# A minibinder against Malacoplasma adenylate kinase

The starting design is a helical minibinder of 94 residues that lays its second and third helices across Malacoplasma adenylate kinase, with part of its first helix also touching.

Target sequence: MKLVLLGAPGCGKGTISDYLVKNYGLVHLSTGDIFRQTIDQKGPYWEELKSYISKGLLVPDELTNKILKNALDKNMDKSFILDGCIRTIAQADFLSTILDIDLALYLEVPFDVLEKRLTGRRICSKCKRIYNIHYSAPKKEDICDDDGEFLIQRKDDQKEIIDERMKVYRTNSEPLIKYYEKLNKLVAINSENLDDLEKNIDDLFINKFNLRKIA

Starting binder sequence: EEEELEEEIEEDLEEIIELFERLRDAMQKLFKNGSEEDLDKVRDILVEISKALIRFRKRLEESDEEDEEKEEAYFFYFDRRDRIFDLLEYFFPQ

Predicted structure:
């Protein structure tokens, strides 16, 4: 089972990835993790990759593709989720030269819900427990339930930064959605509510792909 | 005035360039030491650059001129924006 995961920042990609790993035994593969592992383990191309990242430079698609291919070759006998690895048509075309995906899973969430999730996020300064002032609020405002320390908002969860990230996401994602639609590989799942999301995933995996939960 | 707007755009550009130099230094320190303080510093600088880029883009949009200088400014903006958001996703994906 080879999945490409598509969705805006805050859409629940992490939640879905954890659910699929735990309940269906998929391996989660993200570009960030692959890059970190490549540098940490001094894998193929690690020096060139480090030179771009340590200088704050954009990693060229050609280098990213080589590193991605190496990581996929090591995992080809496994089921996996590609999270954030495919962001352009060129990257999708390159992936098609390596393997046939089974599914492009698109997590749909309205922009106002995404903005509310990200701007409402709070994190304990001590234990790092995550809260949301709208969905999973602490018992006392701005106070961690576990240790009584102050909750902070991530500096990158500010509205104007979120708005710009969403513009970039929409510009890049619309062609990808059409790309996988034309291949009949796209399935859109509403991810506004976590409970509905897990049910919709189970319906898809069990009924359409005849998969079994591990537990 | 248009000349005043052009000066503000140039000042934004100089600020963005300086912030990228600070980012480079913070990134090199992060890869040398690897502390959470180093990571927090990188986050702070990425946020500052994001805000500066957004201001720069908005001022470009205010300009009525369509010349080669404005086109070059937009190419600079998109290039730097892509770098910053890749780094944000790489280091702070949540």
């Amino acid at each position: 089972m080879k999945l490409v995961l598509l969705g805006a920042p805050g859409c629940g990609k992490g939640t879905i990835s954890d659910y699929l790993v735990k309940n269906y035994g998929l391996v989660h593969l993200s570009t960030g993790d692959i890059f970190r592992q490549t540098i940490d383990q001094k894998g193929p191309y690690w020096e060139e990759l480090k030179s771009y990242i340590s200088k704050g430079l954009l990693v060229p698609d050609e280098l990213t593709n080589k590193i991605l291919k190496n990581a996929l070759d090591k995992n080809m006998d496994k089921s996996f989720i590609l999270d954030g690895c495919i962001r352009t048509i060129a990257q999708a075309d390159f992936l098609s030269t390596i393997l046939d995906i089974d599914l492009a899973l698109y997590l749909e969430v309205p922009f106002d819900v995404l903005e509310k999730r990200l701007t409402g996020r709070r994190i304990c300064s001590k234990c790092k427990r995550i809260y949301n002032i709208h969905y999973s609020a602490p018992k006392k405002e701005d106070i961690c339930d576990d240790d009584g320390e102050f909750l902070i908002q991530r500096k990158d969860d500010q509205k104007e930064i979120i708005d710009e990230r969403m513009k970039v996401y929409r510009t890049n994602s619309e062609p990808l959605i059409k790309y996988y639609e034309k291949l009949n590989k796209l399935v859109a799942i509403n991810s506004e509510n976590l409970d509905d999301l897990e049910k919709n995933i189970d319906d898809l995996f069990i009924n359409k792909f005849n998969l079994r939960k591990i537990a | 005035e248009e000349e005043e707007l052009e000066e503000e755009i140039e000042e934004d550009l100089e600020e963005i360039i300086e912030l990228f130099e600070r980012l480079r230094d913070a990134m090199q320190k992060l890869f040398k030491n690897g502390s959470e303080e180093d990571l927090d510093k990188v986050r702070d600088i990425l946020v500052e650059i994001s805000k500066a880029l957004i201001r720069f883009r908005k001022r470009l949009e205010e300009s009525d001129e369509e010349d080669e200088e404005k086109e070059e400014a937009y190419f600079f903006y998109f290039d730097r924006r892509d770098r910053i958001f890749d780094l944000l996703e790489y280091f702070f994906p949540q």

The binder's V47, S50, I54 and F85 meet a target helix carrying I161, E164, R165 and V168, along with the loop just before it. Binder residues M27, F31, L87 and Y90 cover a second patch around the target's I53 to G56. Salt bridges join the binder's D44, R57, D86 and E89 to the target's K155, E164, R87 and R165, respectively.

All structures and outcomes here are computed predictions, and none is a laboratory measurement. Each variant is built on the best design so far, called the incumbent, and compared with it. Replacements always refer to binder positions.

## 1. L87V

L87V, in the third helix, is predicted to weaken binding. Leucine rests against the target's G56, whereas valine keeps no lasting contact. Glycine has no side chain to offer, so the binder probably needs leucine's length to reach it. The first helix picks up contacts with the target's S54 and K55, but the binder's Y90 and F92 lose their backbone hydrogen bonds to the target's R36 and R154. The starting design remains the incumbent.

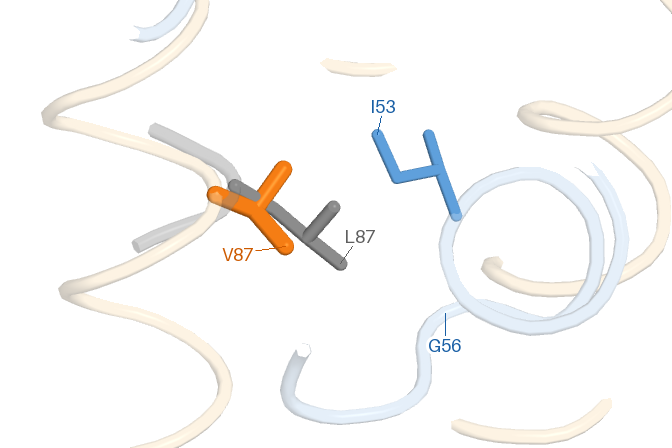
L87V beside target residues I53 and G56, with the old side chain gray, the new one orange and the target's residues blue, as in all the close-ups. Here and below, any dashes link polar atoms that lie close in one sampled model; a bond that most other predictions lack is treated as absent in the text.

## 2. R81E and Q94L

With R81E in the third helix and Q94L at the C-terminus, the variant scores far below the incumbent. R81 originally lies against the target's V168, and Q94 makes backbone hydrogen bonds with the target's R121 and R154. The variant cannot be placed reliably on the target. A glutamate near the target's acidic E164 may be unfavorable, but the two effects cannot be separated, and both replacements are dropped.

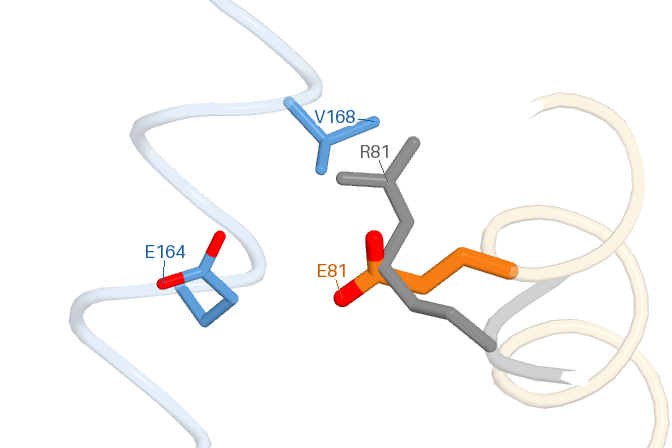
R81E with target residues E164 and V168.

## 3. S50R and F85V

Pairing S50R in the second helix with F85V in the third gives a much poorer predicted binder. S50 touches the target's I161, while F85 spreads over E164, R165 and V168 on the same target helix. No dependable binding mode emerges for the variant. Arginine brings bulk and charge to a hydrophobic neighbor and valine removes a broad ring, so either could be responsible. Neither is kept.

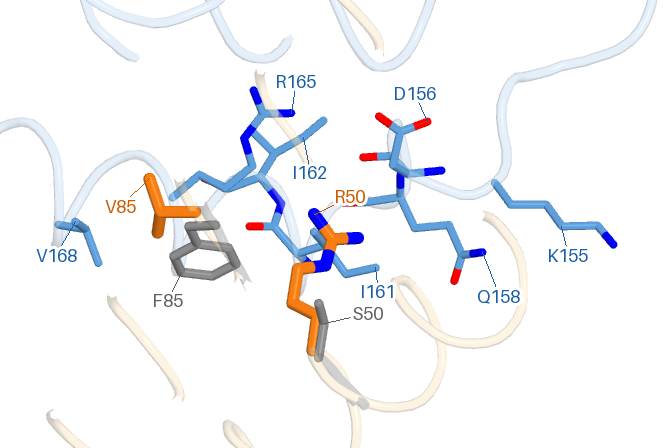
F85V and S50R, laid onto the earlier design's pose, with target residues K155, D156, Q158, I161, I162, R165 and V168.

## 4. V47Q

The V47Q variant is predicted to bind far worse. Valine, in the second helix, nestles among the target's K155, D156 and I161; with glutamine, the binder's placement becomes uncertain. The site probably favors a compact nonpolar group over a longer chain whose amide needs hydrogen-bond partners. Valine stays.

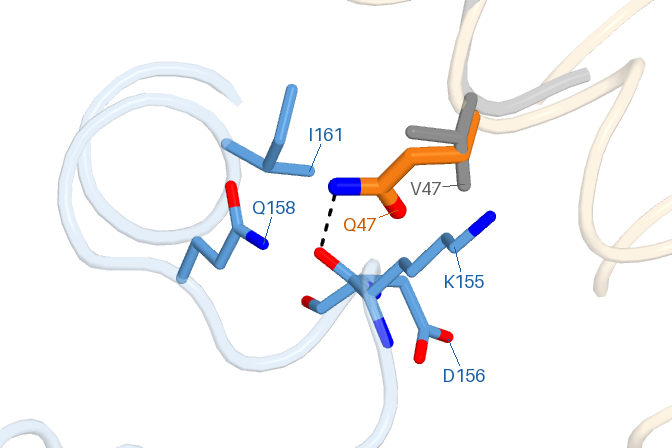
V47Q with target residues K155, D156, Q158 and I161.

## 5. E89P

E89P is predicted to diminish binding sharply. The glutamate, late in the third helix, forms a salt bridge with the target's R165, and the proline variant has no convincing docked arrangement. Proline removes the charge and cannot donate a backbone hydrogen bond, so it may cost both the ion pair and the local helical shape. The incumbent is unchanged.

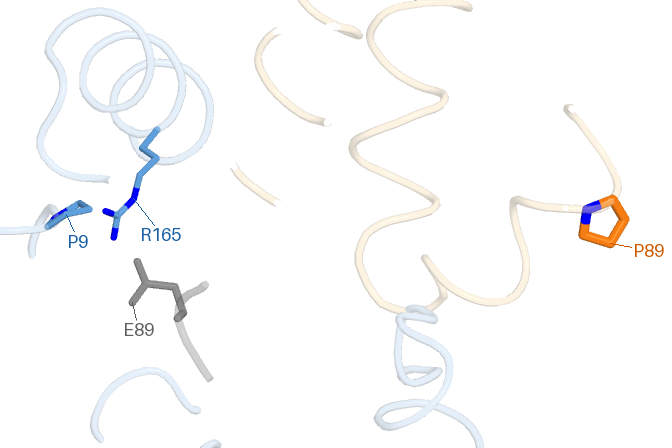
E89P, laid onto the earlier design's pose, with target residues P9 and R165.

## 6. E89D

E89D yields a better predicted binder. Aspartate preserves the salt bridge to the target's R165, and the binder's Q94 gains a contact with the target's P9. The shorter side chain may hold the same charge pair with less flexibility, or let the C-terminus settle closer. Taken with the proline result, this suggests that a negative charge suits the position. The variant becomes the incumbent.

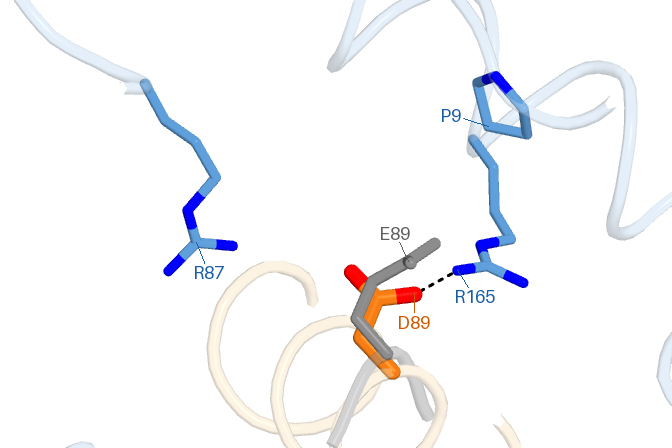
E89D with target residues P9, R87 and R165.

## 7. S50M and Y77F

Together, S50M and Y77F are predicted to boost binding. Methionine contacts the target's I161 as serine does, but offers a larger nonpolar surface. In the third helix, phenylalanine gives up tyrosine's hydrogen bond to the target's E164 and only grazes that residue. The binder's F85 now reaches I161 too, while its I54 loses touch with E164.

Better hydrophobic cover of I161 is a plausible explanation, and would fit the earlier trouble with the variant carrying arginine at position 50. Neither replacement is tested alone, however. Both pass into the new incumbent.

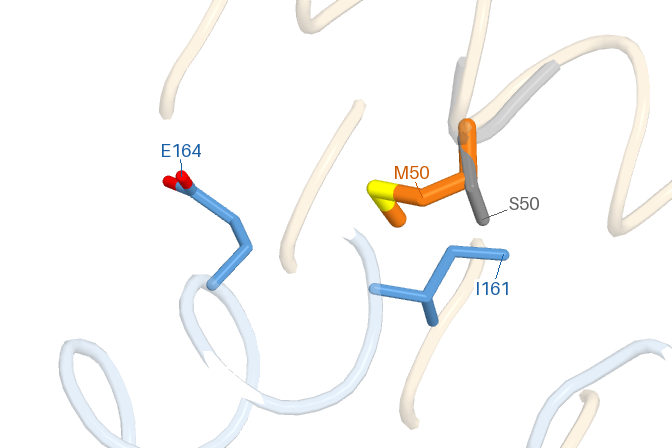
S50M with target residues I161 and E164.

## 8. M27R

M27R, in the first helix, scores far below the incumbent. Methionine lies against the target's I53 and S54, whereas arginine leaves them and touches G56. Trading nonpolar packing for a charged group without a salt-bridge partner probably accounts for the loss. Methionine is retained.

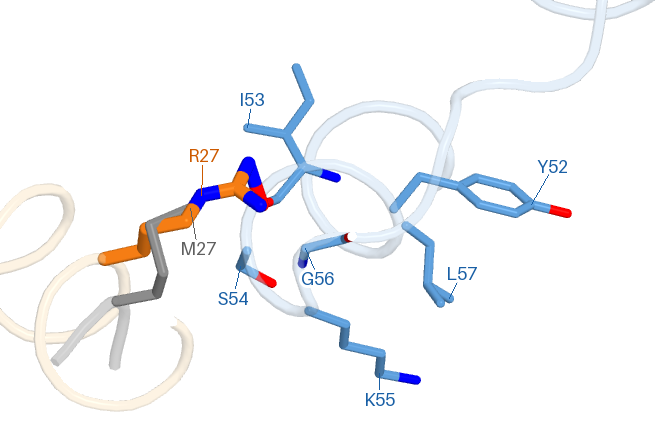
M27R with target residues Y52, I53, S54, K55, G56 and L57.

## 9. F77K and F85N

The variant combining F77K and F85N is predicted to bind much worse. In the incumbent, F77 only brushes the target's E164, while F85 covers I161, E164, R165 and V168. With both rings gone, the prediction settles on no trustworthy placement. The more extensive contacts make position 85 the likelier cause, though the pair cannot establish that. Both replacements are discarded.

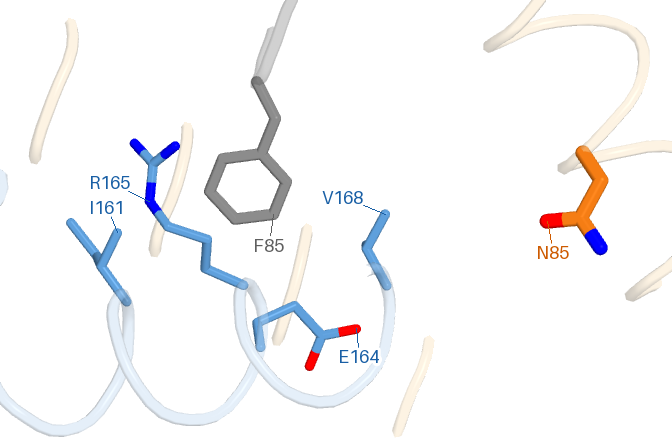
F85N, laid onto the earlier design's pose, with target residues I161, E164, R165 and V168.

## 10. D82F

D82F is predicted to weaken binding greatly. The aspartate, in the third helix, makes only glancing contact with the target's V168, and phenylalanine finds no consistent partner. The binder shifts: its M50 and I54 gain contacts on the target helix, but its R81 leaves the target's E164, and a salt bridge from its E36 to the target's K128 disappears. The ring may be hard to accommodate in the original pose, although the contacts do not show why the loss is so large. Aspartate stays.

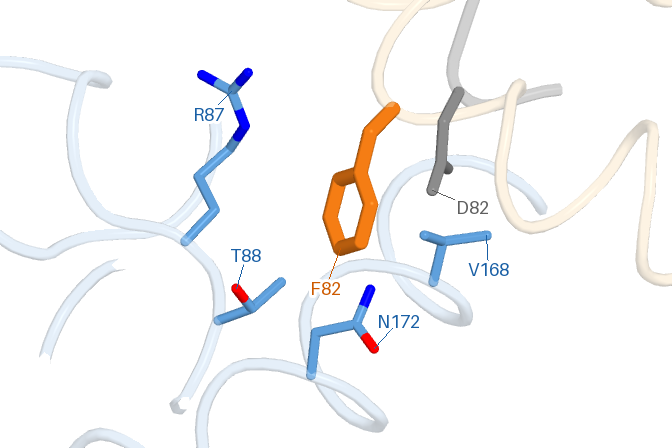
D82F, with the old binder laid onto the new pose, alongside target residues R87, T88, V168 and N172.

## 11. F85R

F85R on its own makes a far poorer predicted binder. Of phenylalanine's partners on the target, I161, E164, R165 and V168, arginine keeps only V168. It also puts a positive charge close to the target's R87. Repulsion may contribute, but lost ring packing is the explanation that also fits the valine and asparagine variants. The incumbent stands.

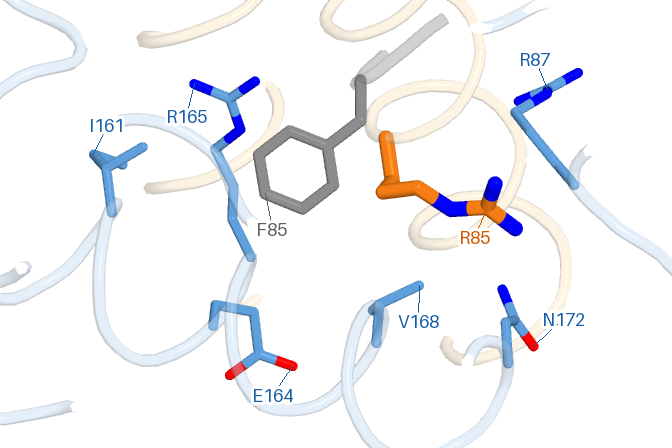
F85R with target residues R87, I161, E164, R165, V168 and N172.

## 12. D86Q

D86Q, in the third helix, is predicted to strengthen binding. Aspartate touches the target's L58 and forms a salt bridge with its R87. Glutamine gives up that bridge, keeps the L58 contact and hydrogen-bonds to the backbone of L57 and V59. Its longer, neutral side chain can both donate and accept hydrogen bonds, which probably suits this loop better.

The binder's D82, R83 and Y90 also gain contacts with the target's L58, L57 and I39, respectively, while its F31 parts from I53. This variant takes over as the incumbent.

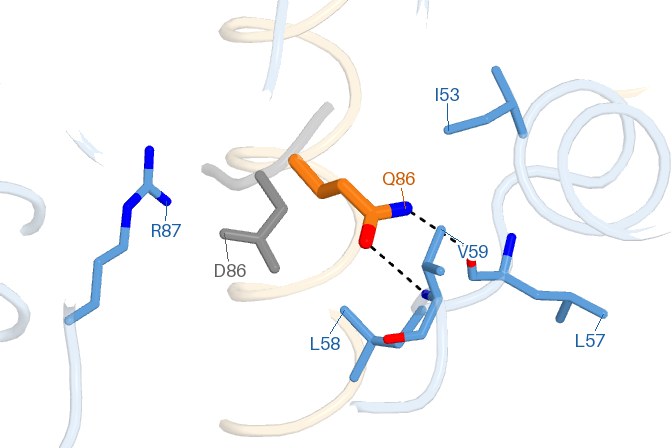
D86Q with target residues I53, L57, L58, V59 and R87.

## 13. R57H

R57H leaves predicted binding about the same. Arginine, in the second helix, pairs with the target's E164 but also sits near the positively charged K167. Histidine engages neither consistently, so losing an attraction and a repulsion together may roughly cancel out. The incumbent keeps R57.

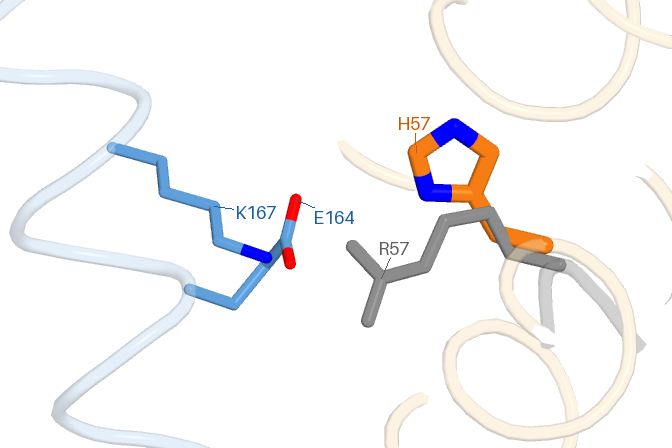
R57H with target residues E164 and K167.

## 14. M27R

M27R, now in the design carrying Q86, is predicted to diminish binding, though less severely than before. Here methionine touches only the target's S54. Arginine lies along K55 and hydrogen-bonds to the backbone of S54 and K55. Those bonds may soften the loss, but in both backgrounds the uncharged methionine appears to fit this patch better, and it stays.

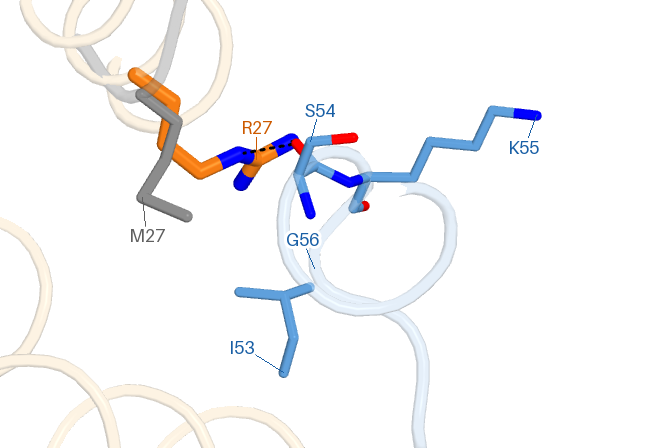
M27R with target residues I53, S54, K55 and G56.

## 15. F85Q

With F85Q, the variant scores far below the incumbent. Glutamine holds on to the target's V168 but loses I161, E164 and R165. The binder's Q86 also loses its hydrogen bond to the target's L57, and its F77 and D82 lose packing contacts; gains at M27, F31 and M50 do not compensate. Because glutamine is neutral, repulsion cannot explain every loss at this position, and the missing aromatic surface is the likely common cause. F85 is retained.

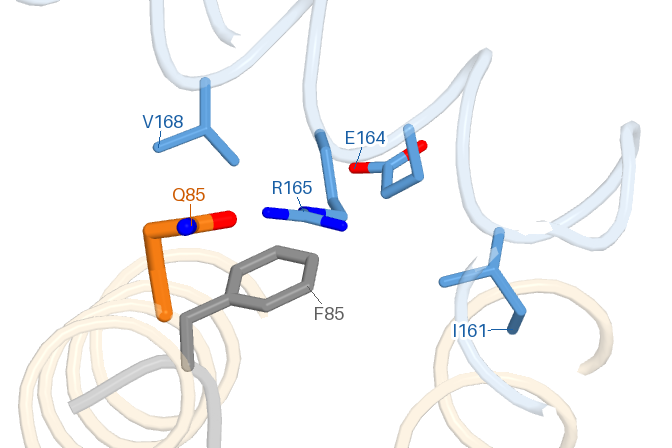
F85Q with target residues I161, E164, R165 and V168.

## The final design

The best design overall comes from variant 12 and carries S50M, Y77F, D86Q and E89D. It is predicted to bind far better than the starting design, with a confidently modelled interface.

Final binder sequence: EEEELEEEIEEDLEEIIELFERLRDAMQKLFKNGSEEDLDKVRDILVEIMKALIRFRKRLEESDEEDEEKEEAYFFFFDRRDRIFQLLDYFFPQ

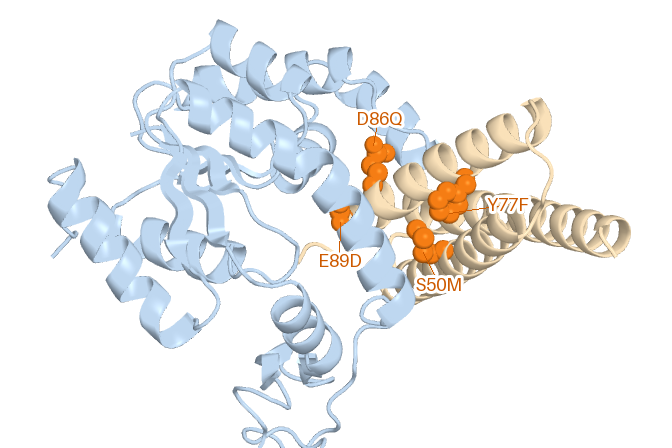
The whole final complex, with the target pale blue, the binder pale orange and the side chains that differ from the start as orange spheres.

## What this target wants from a binder

The predictions favor nonpolar cover of the target surface around I161 and V168: a broad ring at binder position 85 and a compact valine at 47. Methionine at 50 and phenylalanine at 77 are favored as a pair. Along the target's S54 to V59 stretch, the preferred binder residues are methionine at 27, leucine at 87 and a glutamine at 86 that reaches the backbone. A short acidic side chain at 89 suits the target's R165, whereas the salt bridge from binder position 57 appears dispensable.

The predictions argue against polar or charged side chains at 85, glutamine at 47, arginine at 27, valine at 87, phenylalanine at 82 and proline at 89. R81E with Q94L is also disfavored, as are the pairs that put arginine at 50 or lysine at 77 alongside the loss of F85.